The binder covers a surface made mostly of loops on an EVE domain-containing protein from Alphaproteobacteria. Charged and aromatic side chains lie there among stretches of exposed backbone. The binder is a nanobody, and every structure and binding effect described here is computed, not measured.

Target sequence: MAFWLVKSEPEAFSWAQQLDHGVEPWTGVRNYQARNNLSAMKNGDLALFYHSVSEKRIVGVVEVVREAYPDPTAEDPRWVCVDVKAMGAFAHPVSLADIKADPALAEMALLKQSRLSVAPVTETEFRHLTQIGGWTRP

Starting nanobody: EVQLVESGGGVVQPGGSLRLSCAASGFTFSSNIMAWYRQAAGIERELIASINRYGTAQYVDSVKGRFTISRDNSENTMYLQMNSLRAEDTGLYYCARIAQRDGEVEYWGQGTLVTVSS

Modelled complex:
């Protein structure tokens, strides 16, 4: 099982919409590193759902339920998406500021590659963040 | 074929106003995030404003309060209202369609020149 972080601007697609939909195709990735990370995802992998831009905080967890396939929103077939299922909210969303202040998270890709929209997360980082955020698997 | 065509550039005095337009075709305009970039001589293109499909705008600090991005989905057109123009606003202004998840520019327009001079 691998762990990831996926970014979504809340005004474009929010955690509330993810909860309402249940399962959502993660379309609209156009960075090659992010696309390659999507391609590496396996069913059962977990991803932190990060509200970017206006909020800058982790708000929930999604599970990969369909591995990479061509992104239907792209004119070019090189781009891929996965399907993700809502797996519960953080009771206490964890802000970017809190992450920056935490030495246990200092090496997170979120901090090192701030423009990467689909990033790997280590198991240690994931467990730490879910503990702080009060997330339990539903 | 995706096309983005800017218009409305010109010469204006400091403190003046201009309205730029970007006519879009070849894709579902109403479902896409659109942006304005500008390029001063010898500098890389910089994002100055973006607008999502619901009309929510984001701006860089240097233009906040002076520029207003908007969209008319019925006309497949994005606008940039530029008020209180300064010499530092001189440059080529590009329309762009940007990717939902990572902000990569998928398509560029040709650019329209804005010159702010006495």
């Amino acid at each position: 099982m691998a762990f990831w972080l996926v970014k979504s601007e809340p005004e474009a697609f929010s955690w509330a919409q993810q909860l309402d939909h249940g399962v959502e195709p993660w379309t609209g990735v156009r960075n090659y590193q992010a696309r390659n990370n999507l391609s590496a995802m396996k069913n059962g992998d977990l991803a932190l759902f990060y509200h970017s831009v206006s909020e800058k905080r982790i708000v929930g967890v999604v599970e990969v339920v369909r591995e990479a396939y061509p992104d239907p929103t792209a004119e070019d077939p090189r781009w891929v998406c996965v399907d993700v299922k809502a797996m519960g909210a953080f009771a206490h969303p964890v802000s970017l500021a809190d992450i920056k202040a935490d030495p246990a998270l200092a090496e997170m890709a979120l901090l090192k590659q701030s423009r990467l929209s689909v990033a790997p997360v280590t198991e240690t980082e994931f467990r730490h963040l879910t503990q702080i955020g009060g997330w339990t698997r539903p | 074929e995706v096309q983005l065509v800017e218009s409305g550039g010109g010469v204006v005095q400091p403190g003046g106003s201009l309205r730029l337009s970007c006519a879009a075709s070849g894709f579902t305009f109403s479902s896409n995030i659109m942006a304005w970039y500008r390029q001063a001589a010898g500098i890389e293109r910089e994002l100055i404003a973006s607008i999502n499909r619901y009309g929510t705008a984001q701006y860089v600090d240097s233009v906040k309060g002076r520029f207003t991005i908007s969209r008319d989905n019925s006309e497949n057109t994005m606008y940039l209202q530029m008020n209180s123009l300064r010499a530092e606003d001189t440059g080529l202004y590009y329309c762009a369609r940007i990717a939902q998840r990572d902000g990569e520019v998928e398509y560029w327009g040709q650019g329209t020149l804005v010159t702010v001079s006495s």

Residues are numbered sequentially along each chain, not by an antibody scheme. At the start, the binder's third binding loop, CDR3, lies along target Trp26 to Asn31 and reaches Glu75, while Tyr54 in its CDR2 rests against target Glu11. Each candidate is made from, and compared with, the best design so far, called the baseline.

## Candidate 1

Does R101I + E104I bring about stronger binding than that of the starting design?

Result: No, predicted binding weakens. In the binder's CDR3, Arg101 hydrogen-bonds to target Ser8 and the backbone of Thr27 and Gly28, and Glu104 to target Asn31. Isoleucine side chains cannot hydrogen-bond, which may explain the loss, but the candidate has no reliable placement to inspect.

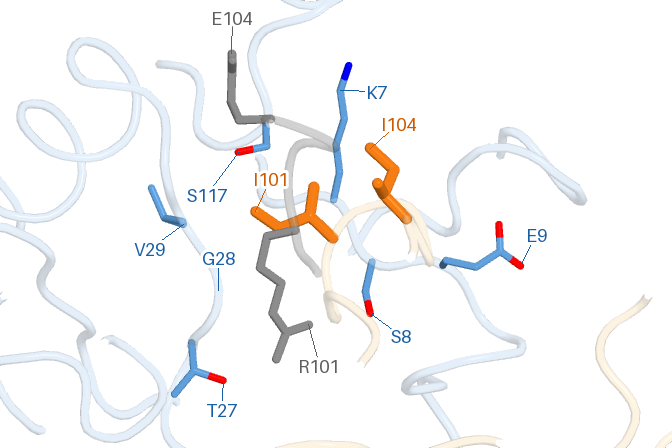
R101I + E104I near target Ser8, Thr27 and Gly28, with old side chains gray, new ones orange and target residues blue. Each close-up shows one of several predicted models, with close polar atoms joined by dashes; the text counts only contacts that most of the models share.

## Candidate 2

In which direction does N32H + E104V shift affinity?

Result: Upward; predicted affinity rises, and this becomes the baseline. In CDR1, Asn32 has no lasting contact, whereas His32 lies against target Thr73 and hydrogen-bonds to its backbone. Binder Val104 gives up the glutamate's contacts with target Arg30 and Asn31. Elsewhere, binder Tyr54 reaches target Gln17 and binder Asp102 pairs backbones with target Gly28, while Arg101 in CDR3 loses part of its hold. The CDR1 anchor plausibly helps, though neither substitution is tested alone.

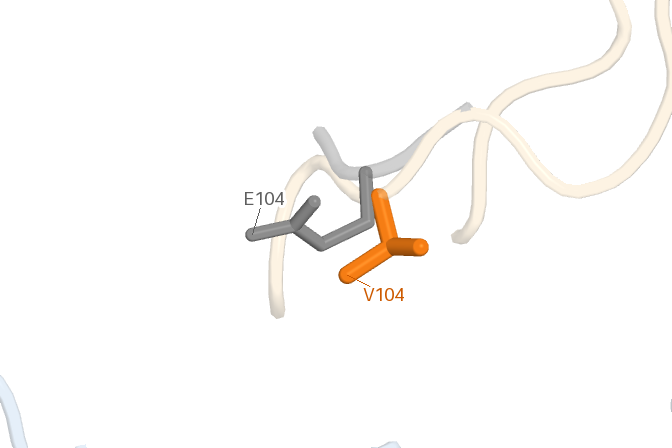
E104V, with the old binder laid onto the new pose and no target residue near enough to draw.

## Candidate 3

How does predicted affinity change with R101H?

Result: Predicted affinity rises, and His101 joins the baseline. Like the arginine, it touches target Trp26 and pairs backbones with Gly28. It trades the hydrogen bond to target Thr27 for one to Ser8, and settles against Ser8 and Phe13. Binder Gln100 now meets target Phe13 too. A compact polar ring seems to fit here better than a long charged chain.

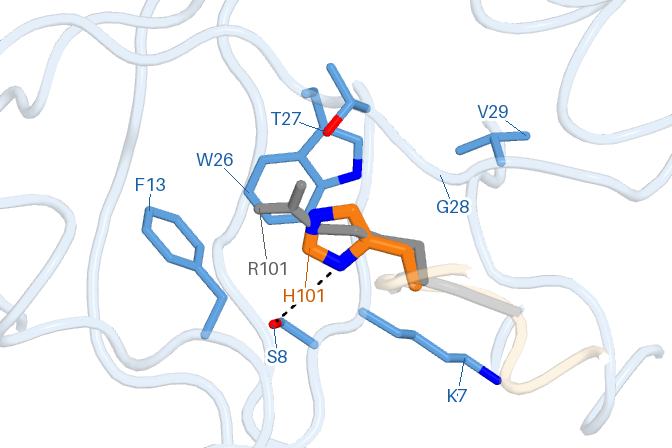
R101H among target Ser8, Phe13, Trp26 and Gly28.

## Candidate 4

After S31K + Y107W, does the nanobody bind more or less avidly?

Result: Apparently neither; modelled binding is about the same, and the baseline stays. CDR1 position 31 only grazes target Thr73 as either serine or lysine. In CDR3, Tyr107 touches and hydrogen-bonds to target Glu75, which tryptophan hardly reaches. That bond may therefore contribute little.

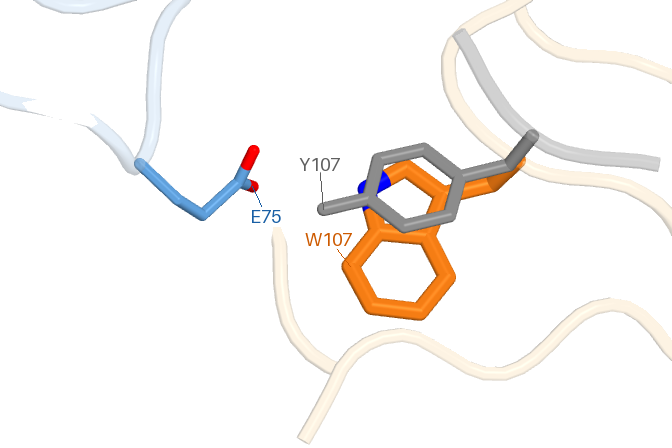
Y107W beside target Glu75.

## Candidate 5

Is H32Y + H101I likely to hurt the interaction?

Result: Yes, it is predicted to hurt badly. The binder's histidines hydrogen-bond to the target's Thr73 backbone and Ser8, respectively. With them replaced, no dependable pose emerges, so the damage cannot be assigned to either substitution.

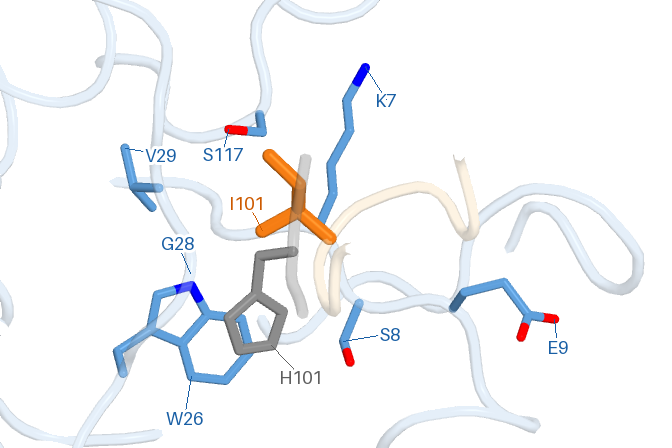
H101I near target Ser8, Trp26 and Gly28.

## Candidate 6

Does H32Y + Q100Y give stronger binding than the baseline's?

Result: No, predicted binding weakens sharply. In the baseline, His32 holds target Thr73 and CDR3's Gln100 leans on target Phe13. The larger tyrosines may crowd these sites, but the candidate's position is too uncertain to confirm this.

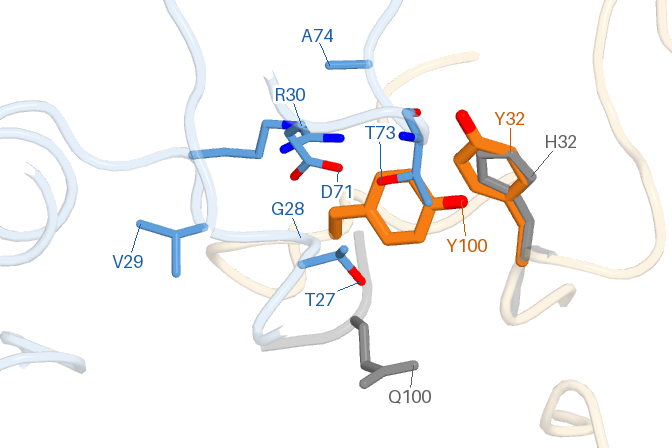
H32Y + Q100Y laid onto the earlier design's pose, near target Thr27, Gly28 and Thr73.

## Candidate 7

Which way does R97L move affinity?

Result: Downward; computed affinity drops steeply. Arg97, at the base of CDR3, forms a salt bridge with target Glu75. Leucine is shorter and uncharged, and the binder no longer docks convincingly. Since this is the only substitution, the charge pair looks like an important anchor.

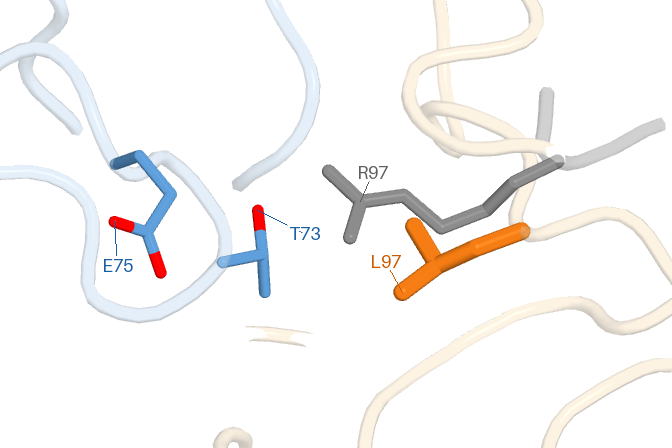
R97L beside target Thr73 and Glu75.

## Candidate 8

What happens to predicted affinity with N52I + T56Y?

Result: Predicted affinity falls a long way. In CDR2, Asn52 hydrogen-bonds to the backbone of target Glu11 and Ala12, while Thr56 only brushes target Glu11 and Gln17. The candidate has no trustworthy pose. Losing the asparagine's amide is a plausible cause, although the tyrosine's bulk could also matter.

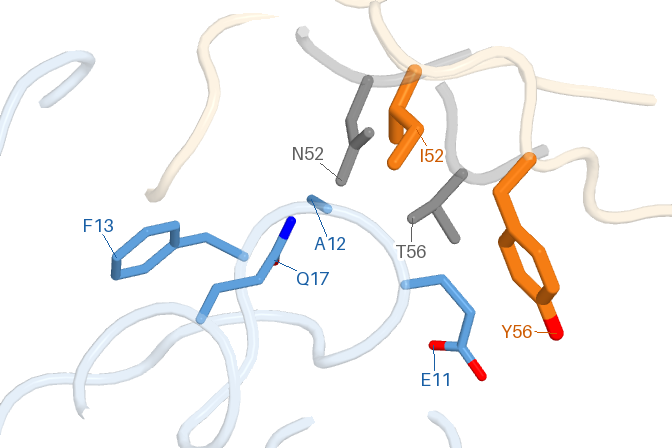
N52I + T56Y facing target Glu11, Ala12 and Gln17.

## Candidate 9

With Q58T + G103I, is the target held more or less tightly?

Result: More tightly, by prediction, and both substitutions enter the baseline. In CDR2, Thr58 rests on target Glu11 as the glutamine does. In CDR3, Gly103 has no stable contact, but Ile103 reaches target Glu9, and its neighbor Asp102 gains packing against target Arg30. Glutamate has a nonpolar stem that isoleucine can cover, which may explain the gain, though Thr58 could share the credit.

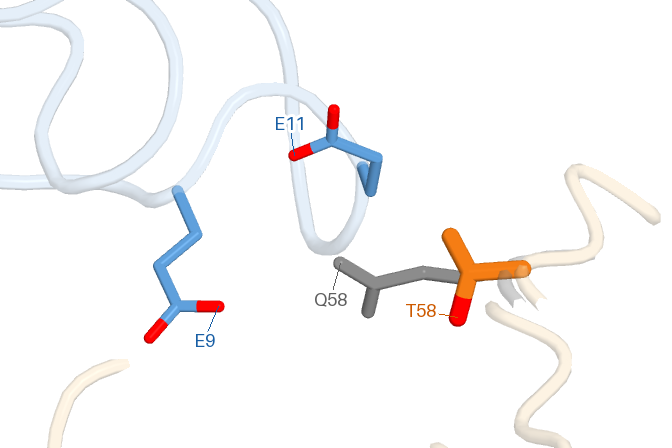
Q58T near target Glu9 and Glu11.

## Candidate 10

On this baseline, should H32Y + H101I be expected to hurt?

Result: Yes, modelled binding is weaker. Binder Tyr32 keeps the histidine's contacts with target Thr73. Binder Ile101 lies against target Ser8, Trp26 and Val29 but loses the hydrogen bonds to Ser8 and Gly28. Binder Val2, Arg97 and Gln100 also lose contacts. This points toward position 101 without clearing Tyr32.

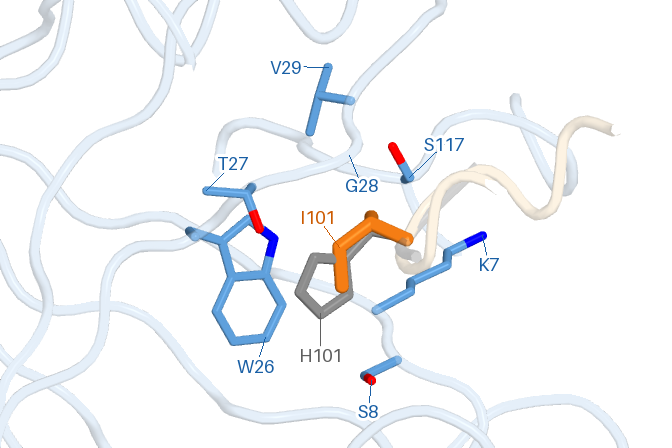
H101I among target Ser8, Trp26, Gly28 and Val29.

## Candidate 11

Does N52T + T58N strengthen binding?

Result: No, predicted binding is much weaker. Binder Asn58 keeps the contact with target Glu11. Binder Thr52 still touches target Ala12, but the hydrogen bonds to the Glu11 and Ala12 backbone disappear. Polarity alone seems insufficient at position 52, where the amide's reach and geometry probably count.

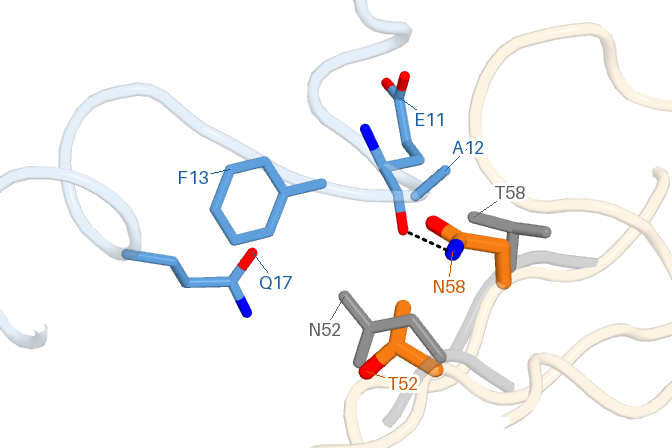
N52T + T58N beside target Glu11, Ala12 and Phe13.

## Candidate 12

In which direction does N52Y take affinity?

Result: Downward; affinity is predicted to drop. Binder Tyr52 covers target Glu11 and Ala12 without the asparagine's hydrogen bonds. Binder Ile33 also loses target Ala12, and binder Tyr54 loses target Phe13 and Glu24, suggesting that the large ring disturbs its neighbors.

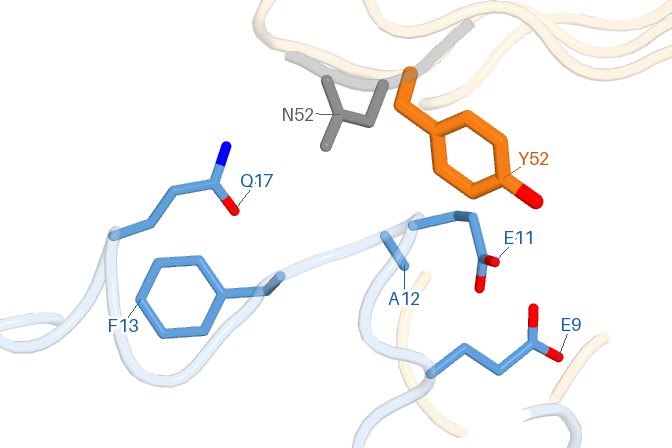
N52Y near target Glu11, Ala12 and Phe13.

## Candidate 13

What change in predicted affinity follows Y54L + D102Y?

Result: Predicted affinity falls greatly. Binder Tyr54 lies against target Phe13, Gln17 and His21 and hydrogen-bonds to His21 and Glu24; leucine retains only packing with His21. Binder Asp102 bonds to target Ser117 and the backbone of Gly28, Arg30 and Asn31, a natural role for a residue whose short carboxylate readily accepts hydrogen bonds. Tyrosine touches target Glu9 instead. The whole pose shifts, and new CDR3 bonds to target Glu9 and Glu24 apparently cannot compensate.

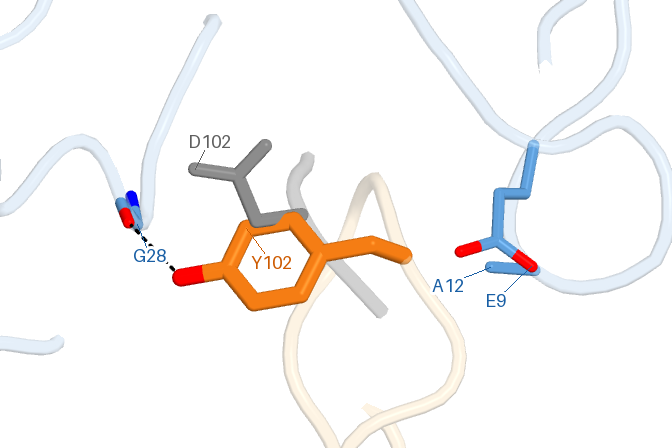
D102Y near target Glu9, Ala12 and Gly28, with the old binder laid onto the new pose.

## Candidate 14

After N52H + Y107E, is binding more or less avid?

Result: Far less avid, the prediction suggests. Binder His52 abandons the target's Glu11 and Ala12 backbone for Phe13 and Glu24, while binder Tyr54 loses its own bond to Glu24. Binder Glu107 loses the tyrosine's hold on target Glu75, perhaps because like charges repel. Either substitution could be costly.

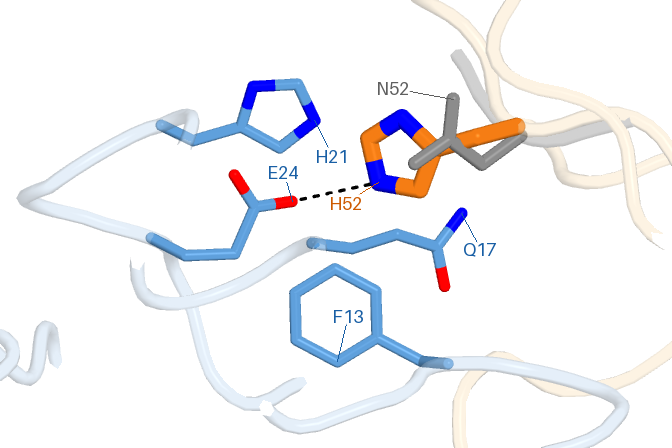
N52H near target Phe13, Gln17 and Glu24, with the old binder laid onto the new pose.

## Candidate 15

Is G26Q + H101T likely to harm the interaction?

Result: No, it is predicted to help, and the pair is carried forward. In CDR1, Gly26 skims target Glu75, and Gln26 makes no persistent contact. Binder Thr101 gives up the histidine's contacts with target Ser8, Phe13 and Trp26 but keeps the backbone pairing with Gly28. It also hydrogen-bonds to the target's Thr27 backbone and nestles against Gly28 and Val29. A small hydroxyl-bearing residue seems to suit this loop, though an indirect effect of Gln26 remains possible.

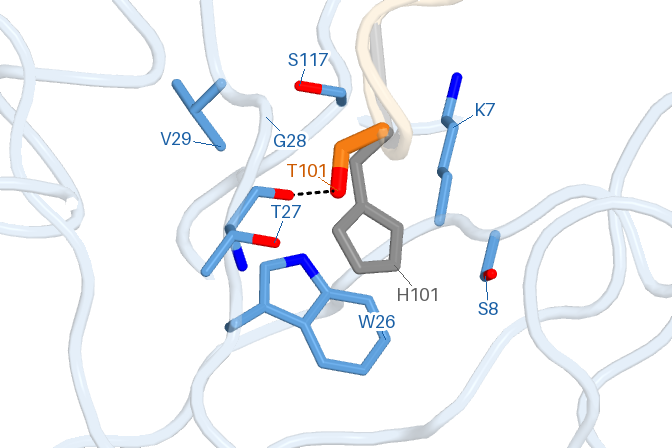
H101T beside target Thr27, Gly28 and Val29.

## Candidate 16

Does N52D produce stronger binding than the baseline's?

Result: No, computed binding weakens severely. In this baseline, Asn52 hydrogen-bonds to target Gln17 as well as the Glu11 and Ala12 backbone. With aspartate, no credible pose is found. Its shape is nearly the same, but its side chain cannot donate hydrogen bonds and would bring negative charge near target Glu11, and either could explain the loss.

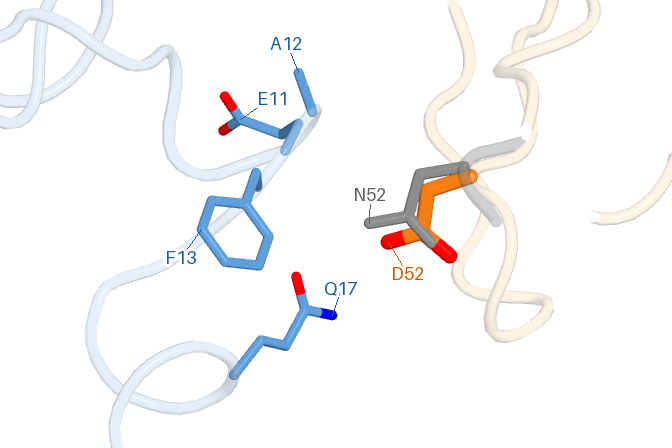
N52D laid onto the earlier design's pose, near target Glu11, Ala12 and Gln17.

## Candidate 17

Which way does T101D shift affinity?

Result: Downward; predicted affinity drops by a wide margin. Binder Thr101 fits closely along target Thr27 to Val29, whereas the aspartate candidate cannot be placed with confidence. Burying a charge here, next to the binder's own Asp102, is probably unfavorable.

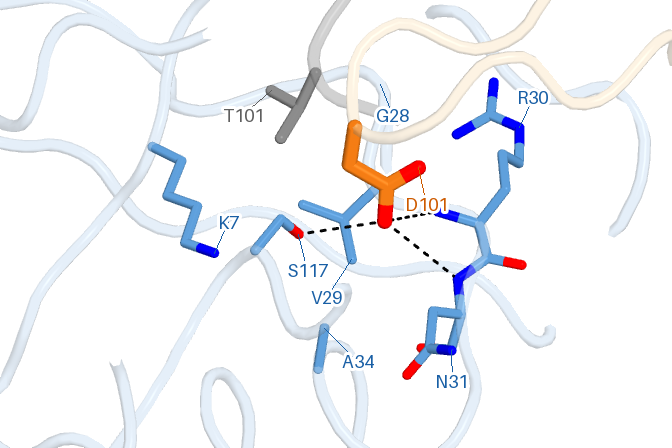
T101D near target Lys7, Gly28, Val29 and Arg30.

## Candidate 18

How does predicted affinity respond to N52L?

Result: Predicted affinity falls steeply. Binder Leu52 touches target Glu11 and Ala12 but makes none of the asparagine's hydrogen bonds, and binder Tyr54 loses target Phe13, Gln17 and Glu24. Leucine is roughly asparagine's size, so the amide's bonds appear to be what seats CDR2.

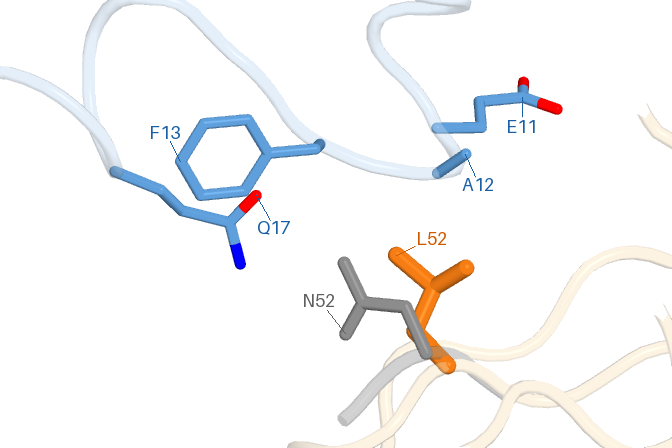
N52L facing target Glu11, Ala12, Phe13 and Gln17.

## What the predictions favor

Candidate 15 is the best design overall, with far better predicted binding than the start. It carries G26Q + N32H + Q58T + R101T + G103I + E104V.

Final sequence: EVQLVESGGGVVQPGGSLRLSCAASQFTFSSHIMAWYRQAAGIERELIASINRYGTATYVDSVKGRFTISRDNSENTMYLQMNSLRAEDTGLYYCARIAQTDIVVEYWGQGTLVTVSS

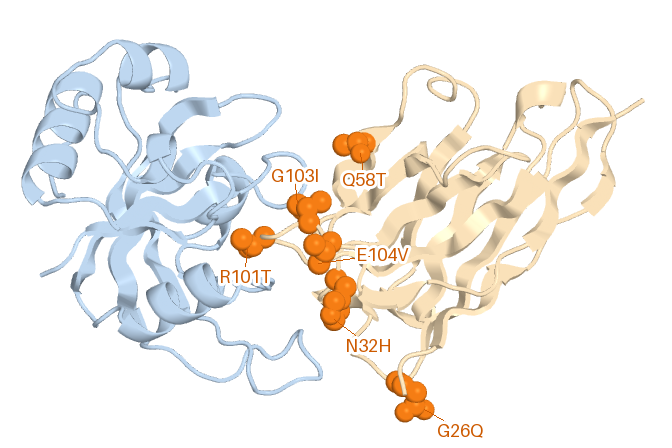
The final complex, with the target pale blue, the binder pale orange and side chains that differ from the start as orange spheres.

The predictions favor compact polar residues that hydrogen-bond to the target's exposed backbone. The clearest case is binder Asn52, facing target Glu11 and Ala12, where every replacement tried fares worse. In CDR3, threonine or histidine at 101 and aspartate at 102 follow the target loop from Thr27 to Asn31, while His32 in CDR1 holds the backbone of target Thr73.

Around these, the predictions favor complementary charge and close packing. Binder Arg97 pairs with target Glu75. The salt bridges from binder Arg53 to target Glu24 and from binder Glu106 to target Arg30 fit the same pattern, though they are untested. Binder Tyr54 offers a ring and a hydroxyl to the patch around target Phe13, His21 and Glu24, and binder Ile103 covers target Glu9. Support for binder positions 32, 54, 102 and 103 comes only from paired substitutions, so it is less certain.

The predictions argue against replacing the amide at binder position 52, removing the positive charge at 97, or putting aspartate at 101. More tentatively, they disfavor isoleucine at 101 and tyrosine at 32 or 102. On this surface, extra bulk seems a poor trade for a well-placed hydrogen bond to the backbone.